Antibody variants against a Nocardia brasiliensis protein kinase

An asparagine just past a short arginine-isoleucine-serine loop marks the middle of this site. The target is a serine/threonine protein kinase from Nocardia brasiliensis, possibly a single domain of it, and the binder is an antibody Fv. All structures and effects on binding described here were computed, and none was measured.

Target sequence: MWNIPQAFLGNWRGAAEDGQRVFDLEVTIKPGKNSEELVLVTQTERISGNRCETIDRVITVDETELTPAARPVGGADCAAVEGRSVVRLRTDGSLTYTGPVRTVTLYRA

Starting heavy and light variable domains: VH: QVQLVQSGAEVKKPGASVKVSCRASGYTITDESTHWVRQAPGQGLEWMGWSNAYSGRTNYTQKFQGRVTLTTDTSINTAYMELSRLRPDDTAVYYCARIKGLFGGEIKFDPWGQGTLVTVSS VL: QSVLTQPPSASGSPGQSVTISCTGTSNNNIDPNYVSWYQHHPGKAPKLMIYEVSKRPSGVPDRFSGSKSGNTASLTVSGLQAEDEADYYCNSFDRNDNVVFGGGTKLTVL

Computed backbone of the complex, before any changes:
């Protein structure tokens, strides 16, 4: 039995550079019984406003690490971001989101 | 399969406006931004700006701000570039192009439209 | 002016190799991951030859290759053929996510 620890729950924001582009991430981690829809991720390319939206299934979770698997549900071609990521709780209360393409530090919004 | 088809050549007088259409097939224009690039005779490719039909945002280079308007009509999967107060040095071939791969890390312009010659003569 | 500098011309004989450079400025370095090269024959749309520095799209011969060292990207065309005579443009992005093209290089096959 697992529940998502309180330290992961809430709304999170971060940004990542990829070359000279900046992508803004918004991550919502919800409490609940169904692991299929607890993590919502939106990536937005900062200048164009193009976005990639995923609903992530929680595969595993422990006190410091959450493993979601991204499933694209909207926006531009998200095929390359589909797959597993690792969300690691940092000592300062921020998260490290390591996806298939990008690593982002997330802070509470 | 994936293509952009542009409207035909235009001849305009100085001071007029021109509106070039760019119809997408094989994908939906809300999926990716549409960019506009021109080439004047004897010159290289010059990026003008982009429109994003999903976000409604546009961006123009400073050179074209105030004269260029980029719009989209999603019901017919078409992007438009309108250039006003035309001058003879606006004579060029105007291309639309899709930028693809933003989230996948394989960013490229593919496809390009066939080009639209706009001639501005007094 | 273009913020990416290419030589205005290059030439070679059939069967030789030619390398075309593309250099960013001190204020606008070439994107480390996203450099593309376009071949342009007059009257046709530009054709993608190289993307992501060194990758070739399907249908582009392997005699076209791309590389980057520091702030300079290079397109190499080996085994020159008459149909390679065209204008070649590098493309990248600047710090503000604007699209940048090089000034273009006219490649002549002698």
């Amino acid at each position: 039995m697992w529940n998502i620890p309180q330290a992961f729950l809430g709304n999170w924001r971060g940004a990542a550079e990829d070359g000279q582009r900046v992508f803004d991430l918004e991550v919502t981690i919800k409490p609940g019984k169904n692991s299929e829809e607890l993590v919502l991720v939106t990536q937005t390319e900062r200048i164009s406003g193009n976005r990639c939206e995923t609903i992530d299934r929680v595969i595993t979770v422990d006190e410091t690490e959450l493993t979601p698997a991204a499933r694209p549900v909207g926006g531009a071609d998200c095929a390359a971001v589909e797959g597993r990521s690792v969300v690691r709780l940092r000592t300062d209360g921020s998260l490290t989101y390591t996806g298939p393409v990008r690593t982002v530090t997330l802070y509470r919004a | 399969q994936v293509q952009l088809v542009q409207s035909g050549a235009e001849v305009k007088k100085p001071g007029a406006s021109v509106k070039v259409s760019c119809r997408a097939s094989g994908y939906t224009i809300t999926d990716e931004s549409t960019h506009w690039v021109r080439q004047a005779p004897g010159q290289g490719l010059e990026w003008m700006g982009w429109s994003n039909a999903y976000s409604g945002r546009t961006n123009y280079t400073q050179k074209f701000q105030g004269r260029v308007t980029l719009t989209t009509d999603t019901s017919i999967n078409t992007a438009y570039m309108e250039l006003s107060r035309l001058r003879p040095d606006d004579t060029a071939v105007y291309y639309c192009a899709r930028i693809k791969g933003l989230f996948g890390g394989e960013i490229k312009f593919d496809p390009w439209g066939q080009g639209t010659l706009v001639t501005v003569s007094s | 002016q273009s913020v990416l500098t290419q030589p205005p011309s290059a030439s070679g004989s059939p069967g030789q190799s030619v390398t075309i450079s593309c250099t960013g400025t001190s204020n606008n370095n070439i994107d480390p991951n996203y450099v593309s090269w376009y071949q342009h024959h007059p009257g046709k749309a530009p054709k993608l030859m190289i993307y992501e520095v060194s990758k070739r799209p399907s249908g582009v011969p392997d005699r076209f290759s791309g590389s980057k060292s520091g702030n300079t990207a290079s397109l190499t065309v080996s085994g020159l053929q008459a149909e390679d005579e065209a204008d070649y443009y590098c493309n990248s992005f600047d710090r503000n996510d604007n699209v940048v093209f090089g000034g273009g290089t006219k490649l002549t096959v002698l």

Numbering runs sequentially along each chain. The prefixes H: and L: mark the antibody's heavy and light chains, and residues without a prefix belong to the target. At the start, H:Phe103 in CDR-H3 lay against Phe23, Gln43, Asn50, Arg51, Cys52 and Ala76, while H:Trp50 in CDR-H2 covered Ile47 and Ser48. Each variant was made from the working design, the best one so far, and compared with it.

H:L102K + H:I107L scored above the starting design and became the working design. In CDR-H3, H:Leu102 had rested on Arg21 and Asn50, whereas the lysine lay against Asp77, whose negative charge may suit it. H:Leu107 kept the isoleucine's contact with Arg21. The pose also shifted, bringing CDR-H1 onto Gly49 and Asn50 while CDR-H2 lost backbone hydrogen bonds to Arg46 and Ser48, so the gain could not be assigned to one contact.

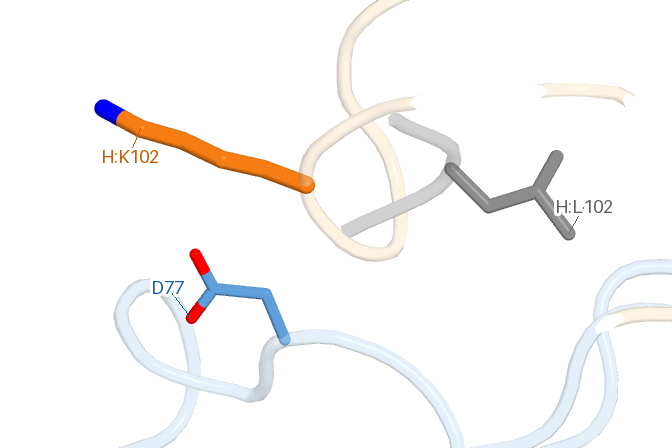
H:L102K near Asp77, with the old binder laid onto the new pose, the old side chain gray, the new one orange and target residues blue. The close-ups each come from a single predicted structure, whose polar contacts are dashed; the text follows the consensus of the predictions, so the two can differ.

H:E32Y + H:G104M scored below the working design and was dropped. H:Glu32 in CDR-H1 had leaned on Asn50, but the tyrosine only grazed it and Ser48. The methionine reached Phe23 and Ala80, giving up the glycine's backbone hydrogen bond to Arg21. H:Trp50 also lost a bond to the Arg46 backbone, suggesting that the added bulk unsettled the fit.

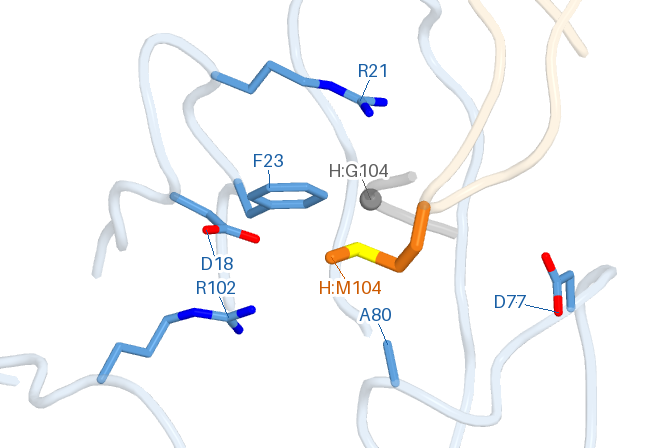
H:G104M with target residues including Arg21, Phe23 and Ala80.

H:F103G + L:V99I scored far below the working design and gave no reliable pose. H:Phe103 had spanned Phe23, Gln43, Thr44, Asn50 through Cys52, and Val81, a surface glycine cannot cover. L:Val99 had only brushed Ile47, making the missing ring the likelier cause.

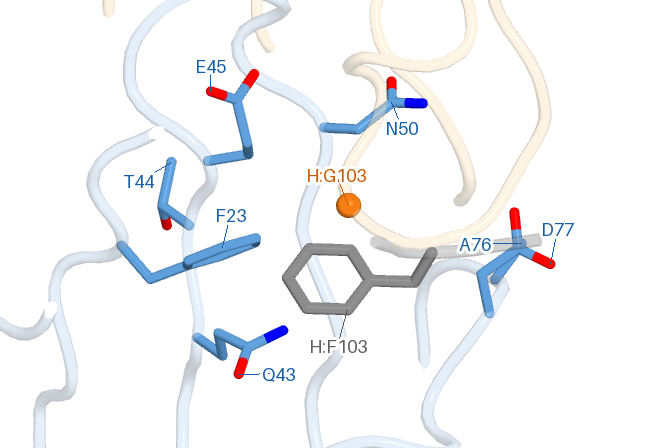
H:F103G with Phe23, Gln43, Asn50 and nearby target residues.

H:Y54F + L:F93K scored below the working design, and its placement was uncertain. H:Tyr54 had lain on Arg51 and hydrogen-bonded to Glu53 through a hydroxyl that phenylalanine lacks. In CDR-L3, L:Phe93 had contacted Arg21 and Ile47, where a lysine might be repelled by the arginine.

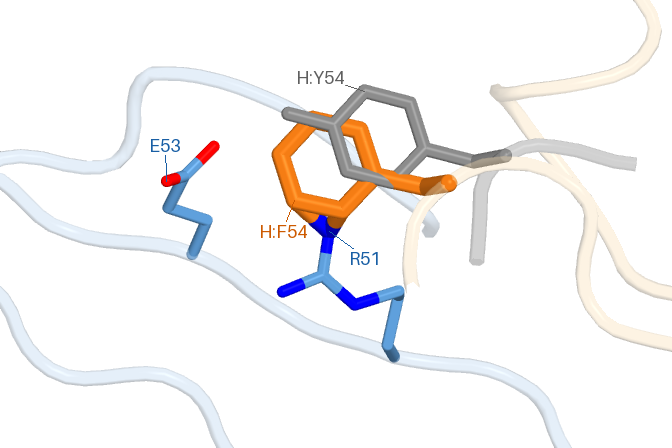
H:Y54F beside Arg51 and Glu53.

With H:E32D + H:H35D + L:F93Q, the variant scored far below the working design and could not be docked with confidence. H:Glu32 had touched Asn50, H:His35 had hydrogen-bonded to the Ser48 backbone, and L:Phe93 had met Arg21 and Ile47. The shorter aspartates may have fallen short of their partners, and glutamine offered no ring.

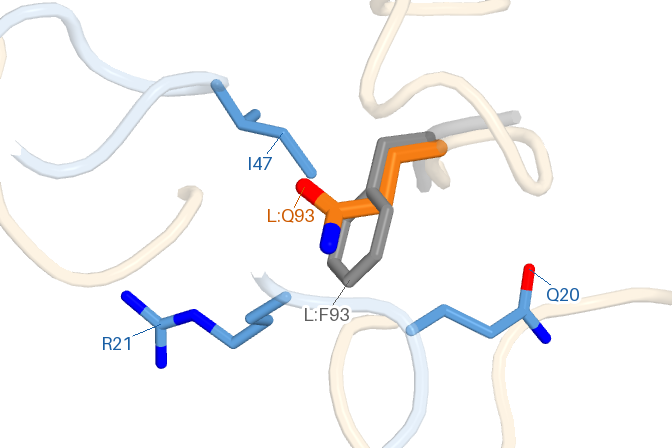
L:F93Q near Gln20, Arg21 and Ile47, laid onto the earlier pose.

H:R57Y + L:Y34Q also scored far below the working design, with no trustworthy pose. H:Arg57 had formed a salt bridge with Glu26, which a neutral tyrosine cannot replace. L:Tyr34 in CDR-L1 had both lain against and hydrogen-bonded to Arg21. Either loss could have mattered.

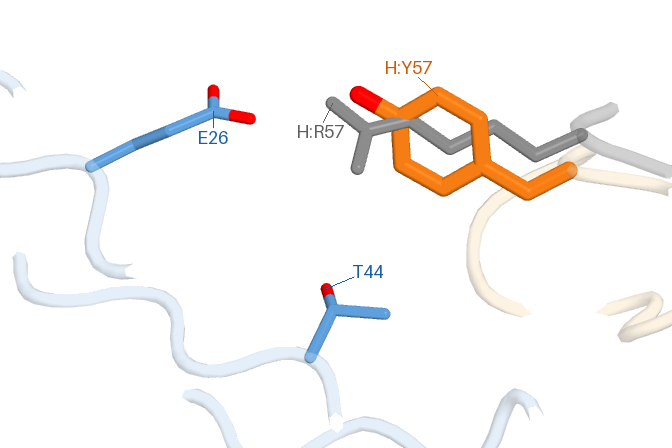
H:R57Y near Glu26 and Thr44, laid onto the earlier pose.

H:G101Q + L:D94E scored far below the working design and left the pose unresolved. H:Gly101 had only skimmed Ala76 and Asp77, and L:Asp94 had only skimmed Gln20, so lost contacts explained little. A side chain at H:101 may have crowded CDR-H3 or restricted its backbone.

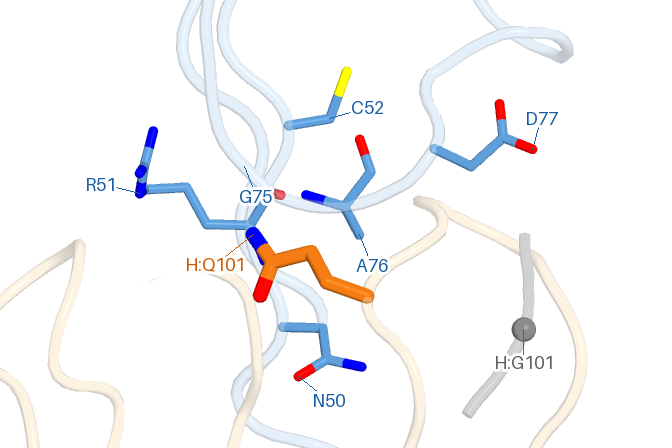
H:G101Q near Asn50, Ala76 and Asp77, laid onto the earlier pose.

The variant H:S33R + H:I99F + H:L107G scored far below the working design and had no dependable pose. H:Ser33 had hydrogen-bonded to the Gly49 backbone, at a distance probably too close for arginine. H:Ile99 had rested on Ser48, and glycine at H:107 removed a side chain that met Arg21.

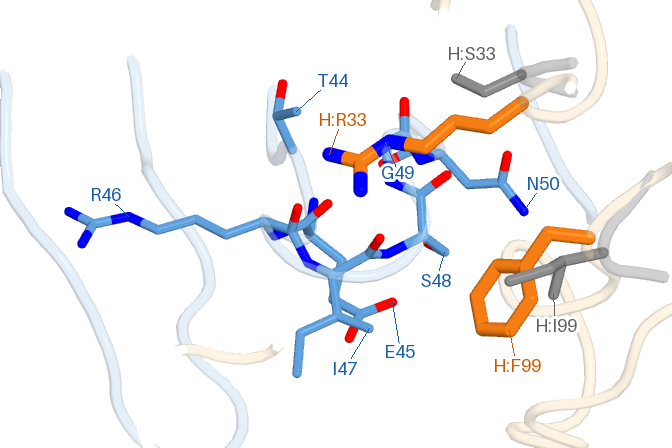
H:S33R and H:I99F beside Ser48, Gly49 and Asn50, laid onto the earlier pose.

H:T30A + H:I99F + L:R95H scored about level with the working design and was not kept. H:Phe99 preserved the Ser48 contact and the backbone hydrogen bond to Asn50, and added Ile47, so this ring alone was unlikely to explain the previous result. H:Ala30 lost a faint touch on Arg51, and L:His95 grazed Gln20 as the arginine had. In a shifted pose, CDR-H1 gained contacts with Gly75 and Ala76 but lost others at Ser48 through Asn50.

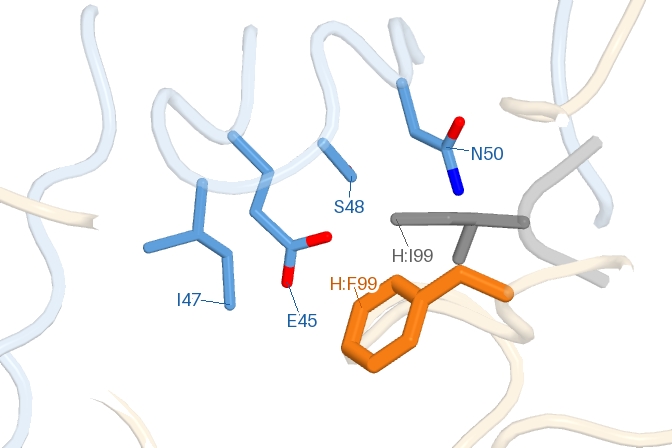
H:I99F with Glu45, Ile47, Ser48 and Asn50.

H:Y54I + L:D97H scored above the working design and replaced it. The isoleucine stayed on Arg51 without the tyrosine's bond to Glu53, so that bond appeared dispensable. L:Asp97 had contacted Arg46 and Ile47; histidine kept both, reached Val22 and hydrogen-bonded to the Gln20 backbone. A largely neutral ring may suit this partly hydrophobic patch better than a carboxylate, though the two edits were not separated.

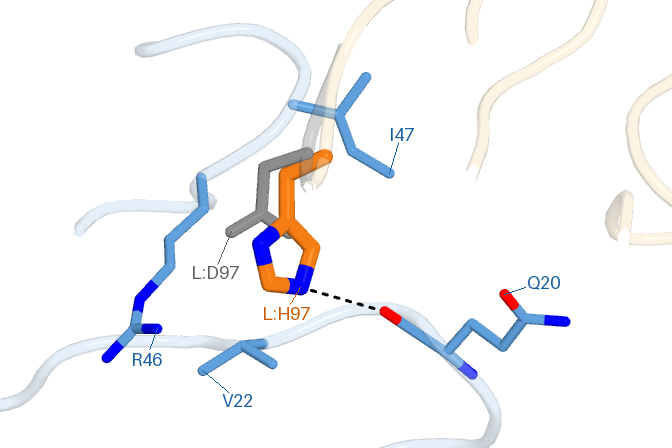
L:D97H among Gln20, Val22, Arg46 and Ile47.

H:I99N + H:F103G scored far below the new working design, and no pose was convincing. Asparagine put a polar group where H:Ile99 had covered Ser48. Glycine again removed the broad contact of H:Phe103, which by then included Glu45. A second collapse with a different partner edit strengthened the case for that ring.

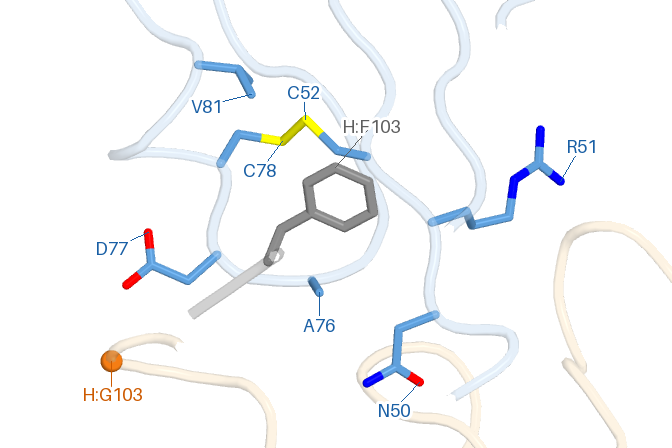
H:F103G near Asn50, Arg51, Cys52 and Val81, laid onto the earlier pose.

H:E32Y + L:N28D + L:F93H scored above the working design, and all three edits were carried forward. This time H:Tyr32 kept the glutamate's Asn50 contact, extended over Ala76 and Asp77, and hydrogen-bonded to Asp77, which also formed a salt bridge with H:Lys100. Removing an acid near Asp77 plausibly helped, and the tyrosine's earlier poor showing may have reflected H:G104M or the different background. L:His93 held Ile47 but lost the phenylalanine's contacts with Gln20 and Arg21. Neither residue at L:28 made steady contact.

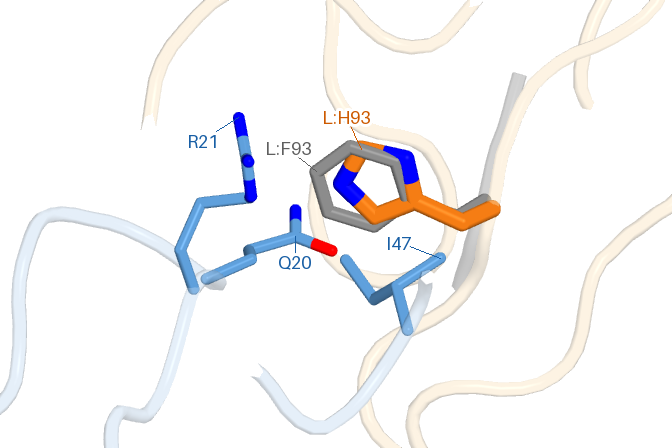
L:F93H with Gln20, Arg21 and Ile47.

H:I99G + H:G101T scored far below the working design and yielded no credible pose. The first edit stripped away the side chain on Ser48, and the second put a branched residue where glycine had just brushed Asp77. Both could have reshaped CDR-H3, including the H:99 backbone that bonded to Asn50.

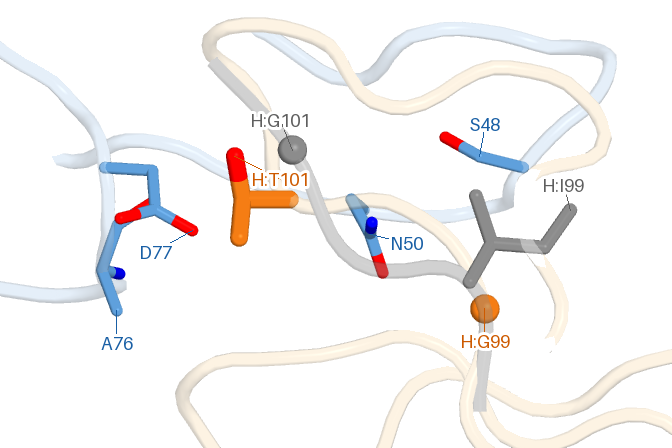
H:I99G and H:G101T near Ser48, Asn50 and Asp77, laid onto the earlier pose.

L:H93K + L:R95Q + L:H97D scored far below the working design. L:Lys93 still touched Ile47, but L:Gln95 lost the arginine's contact with Gln20, and L:Asp97 kept Ile47 while losing Val22 and Arg46. H:Leu107 also came away from Arg21 and Ile47, suggesting that these CDR-L3 side chains had helped seat the neighboring heavy-chain loop.

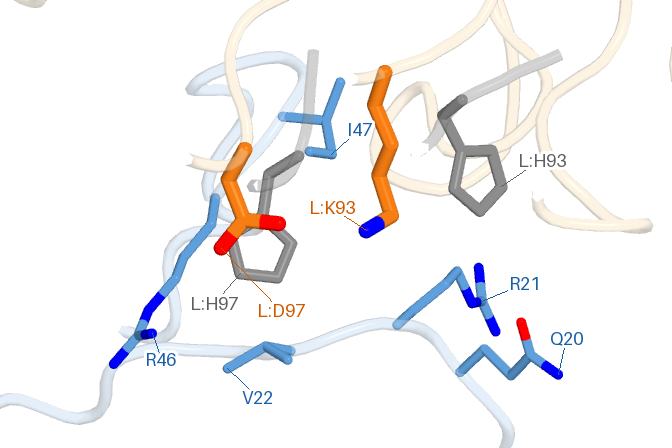
L:H97D and L:H93K with Gln20, Arg21, Val22, Arg46 and Ile47.

In CDR-H2, H:W50I + H:N52T + H:S55Q scored far below the working design and left the binder's position in doubt. H:Trp50 had covered Ser48 and Gly49 and hydrogen-bonded to the backbone of Arg46 and Ile47, which an isoleucine side chain cannot do. H:Asn52 had bonded to the Gly49 backbone, perhaps beyond threonine's reach. H:Ser55 had hardly touched Arg51.

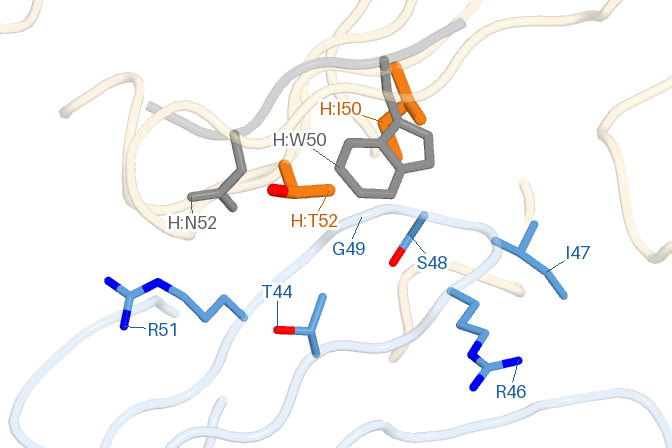
H:W50I and H:N52T beside Arg46 through Gly49, laid onto the earlier pose.

H:D31S + H:G101L + L:I30L scored far below the working design. H:Ser31 exchanged the aspartate's contacts with Gly75 and Ala76 for a backbone hydrogen bond to Ala76, H:Leu101 gained one to Asn50, and L:Leu30 lost a slight touch on Gln20. However, H:Lys100 lost its salt bridge with Asp77, and H:Phe103 left Thr44 and Asn50. The leucine at H:101 may have displaced these neighbors.

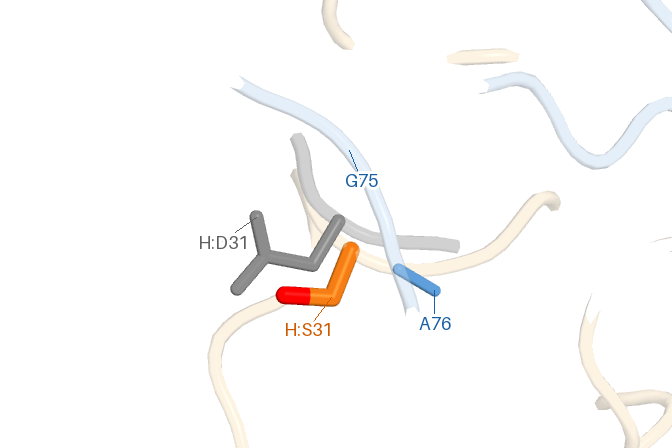
H:D31S beside Gly75 and Ala76.

The best design overall combined H:E32Y + H:Y54I + H:L102K + H:I107L + L:N28D + L:F93H + L:D97H. It scored far above the starting design, with a confidently predicted interface.

Final sequences: VH: QVQLVQSGAEVKKPGASVKVSCRASGYTITDYSTHWVRQAPGQGLEWMGWSNAISGRTNYTQKFQGRVTLTTDTSINTAYMELSRLRPDDTAVYYCARIKGKFGGELKFDPWGQGTLVTVSS VL: QSVLTQPPSASGSPGQSVTISCTGTSNDNIDPNYVSWYQHHPGKAPKLMIYEVSKRPSGVPDRFSGSKSGNTASLTVSGLQAEDEADYYCNSHDRNHNVVFGGGTKLTVL

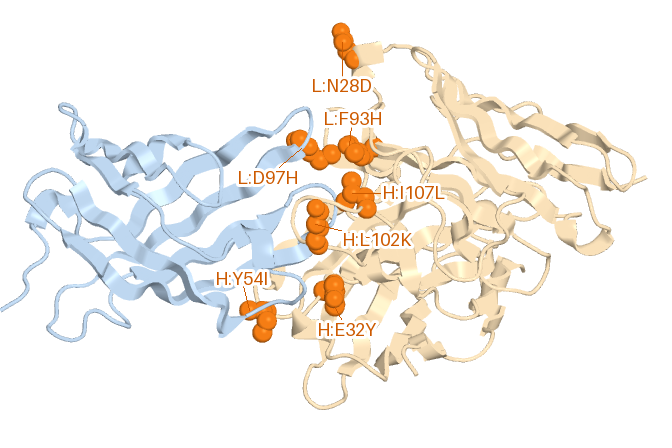
The whole final complex, with the target pale blue, the binder pale orange and side chains that differ from the start as orange spheres.

For this target, the predictions favor a large aromatic side chain at H:103, spanning Phe23, Gln43 through Glu45, and Asn50 through Cys52. They favor hydrogen bonds to the exposed backbone from Arg46 to Gly49, supplied by H:Ser33, H:His35, H:Trp50 and H:Asn52, with a hydrophobic residue at H:99 over Ser48. Asp77 appears to suit H:Tyr32 and a positive charge at H:100, and Asp24 and Glu26 pair with H:Arg57. Around Ile47, the preferred design has histidines at L:93 and L:97 and leucine at H:107, while isoleucine at H:54 suffices against Arg51.

The predictions argue against shrinking H:Phe103 or H:Trp50, replacing the glycines at H:101 and H:104, putting lysine at L:93, or returning an acid to L:97. Every variant carried several edits, so these preferences are inferences, best supported for H:Phe103 and H:Gly101, where different combinations repeatedly scored far below the working design.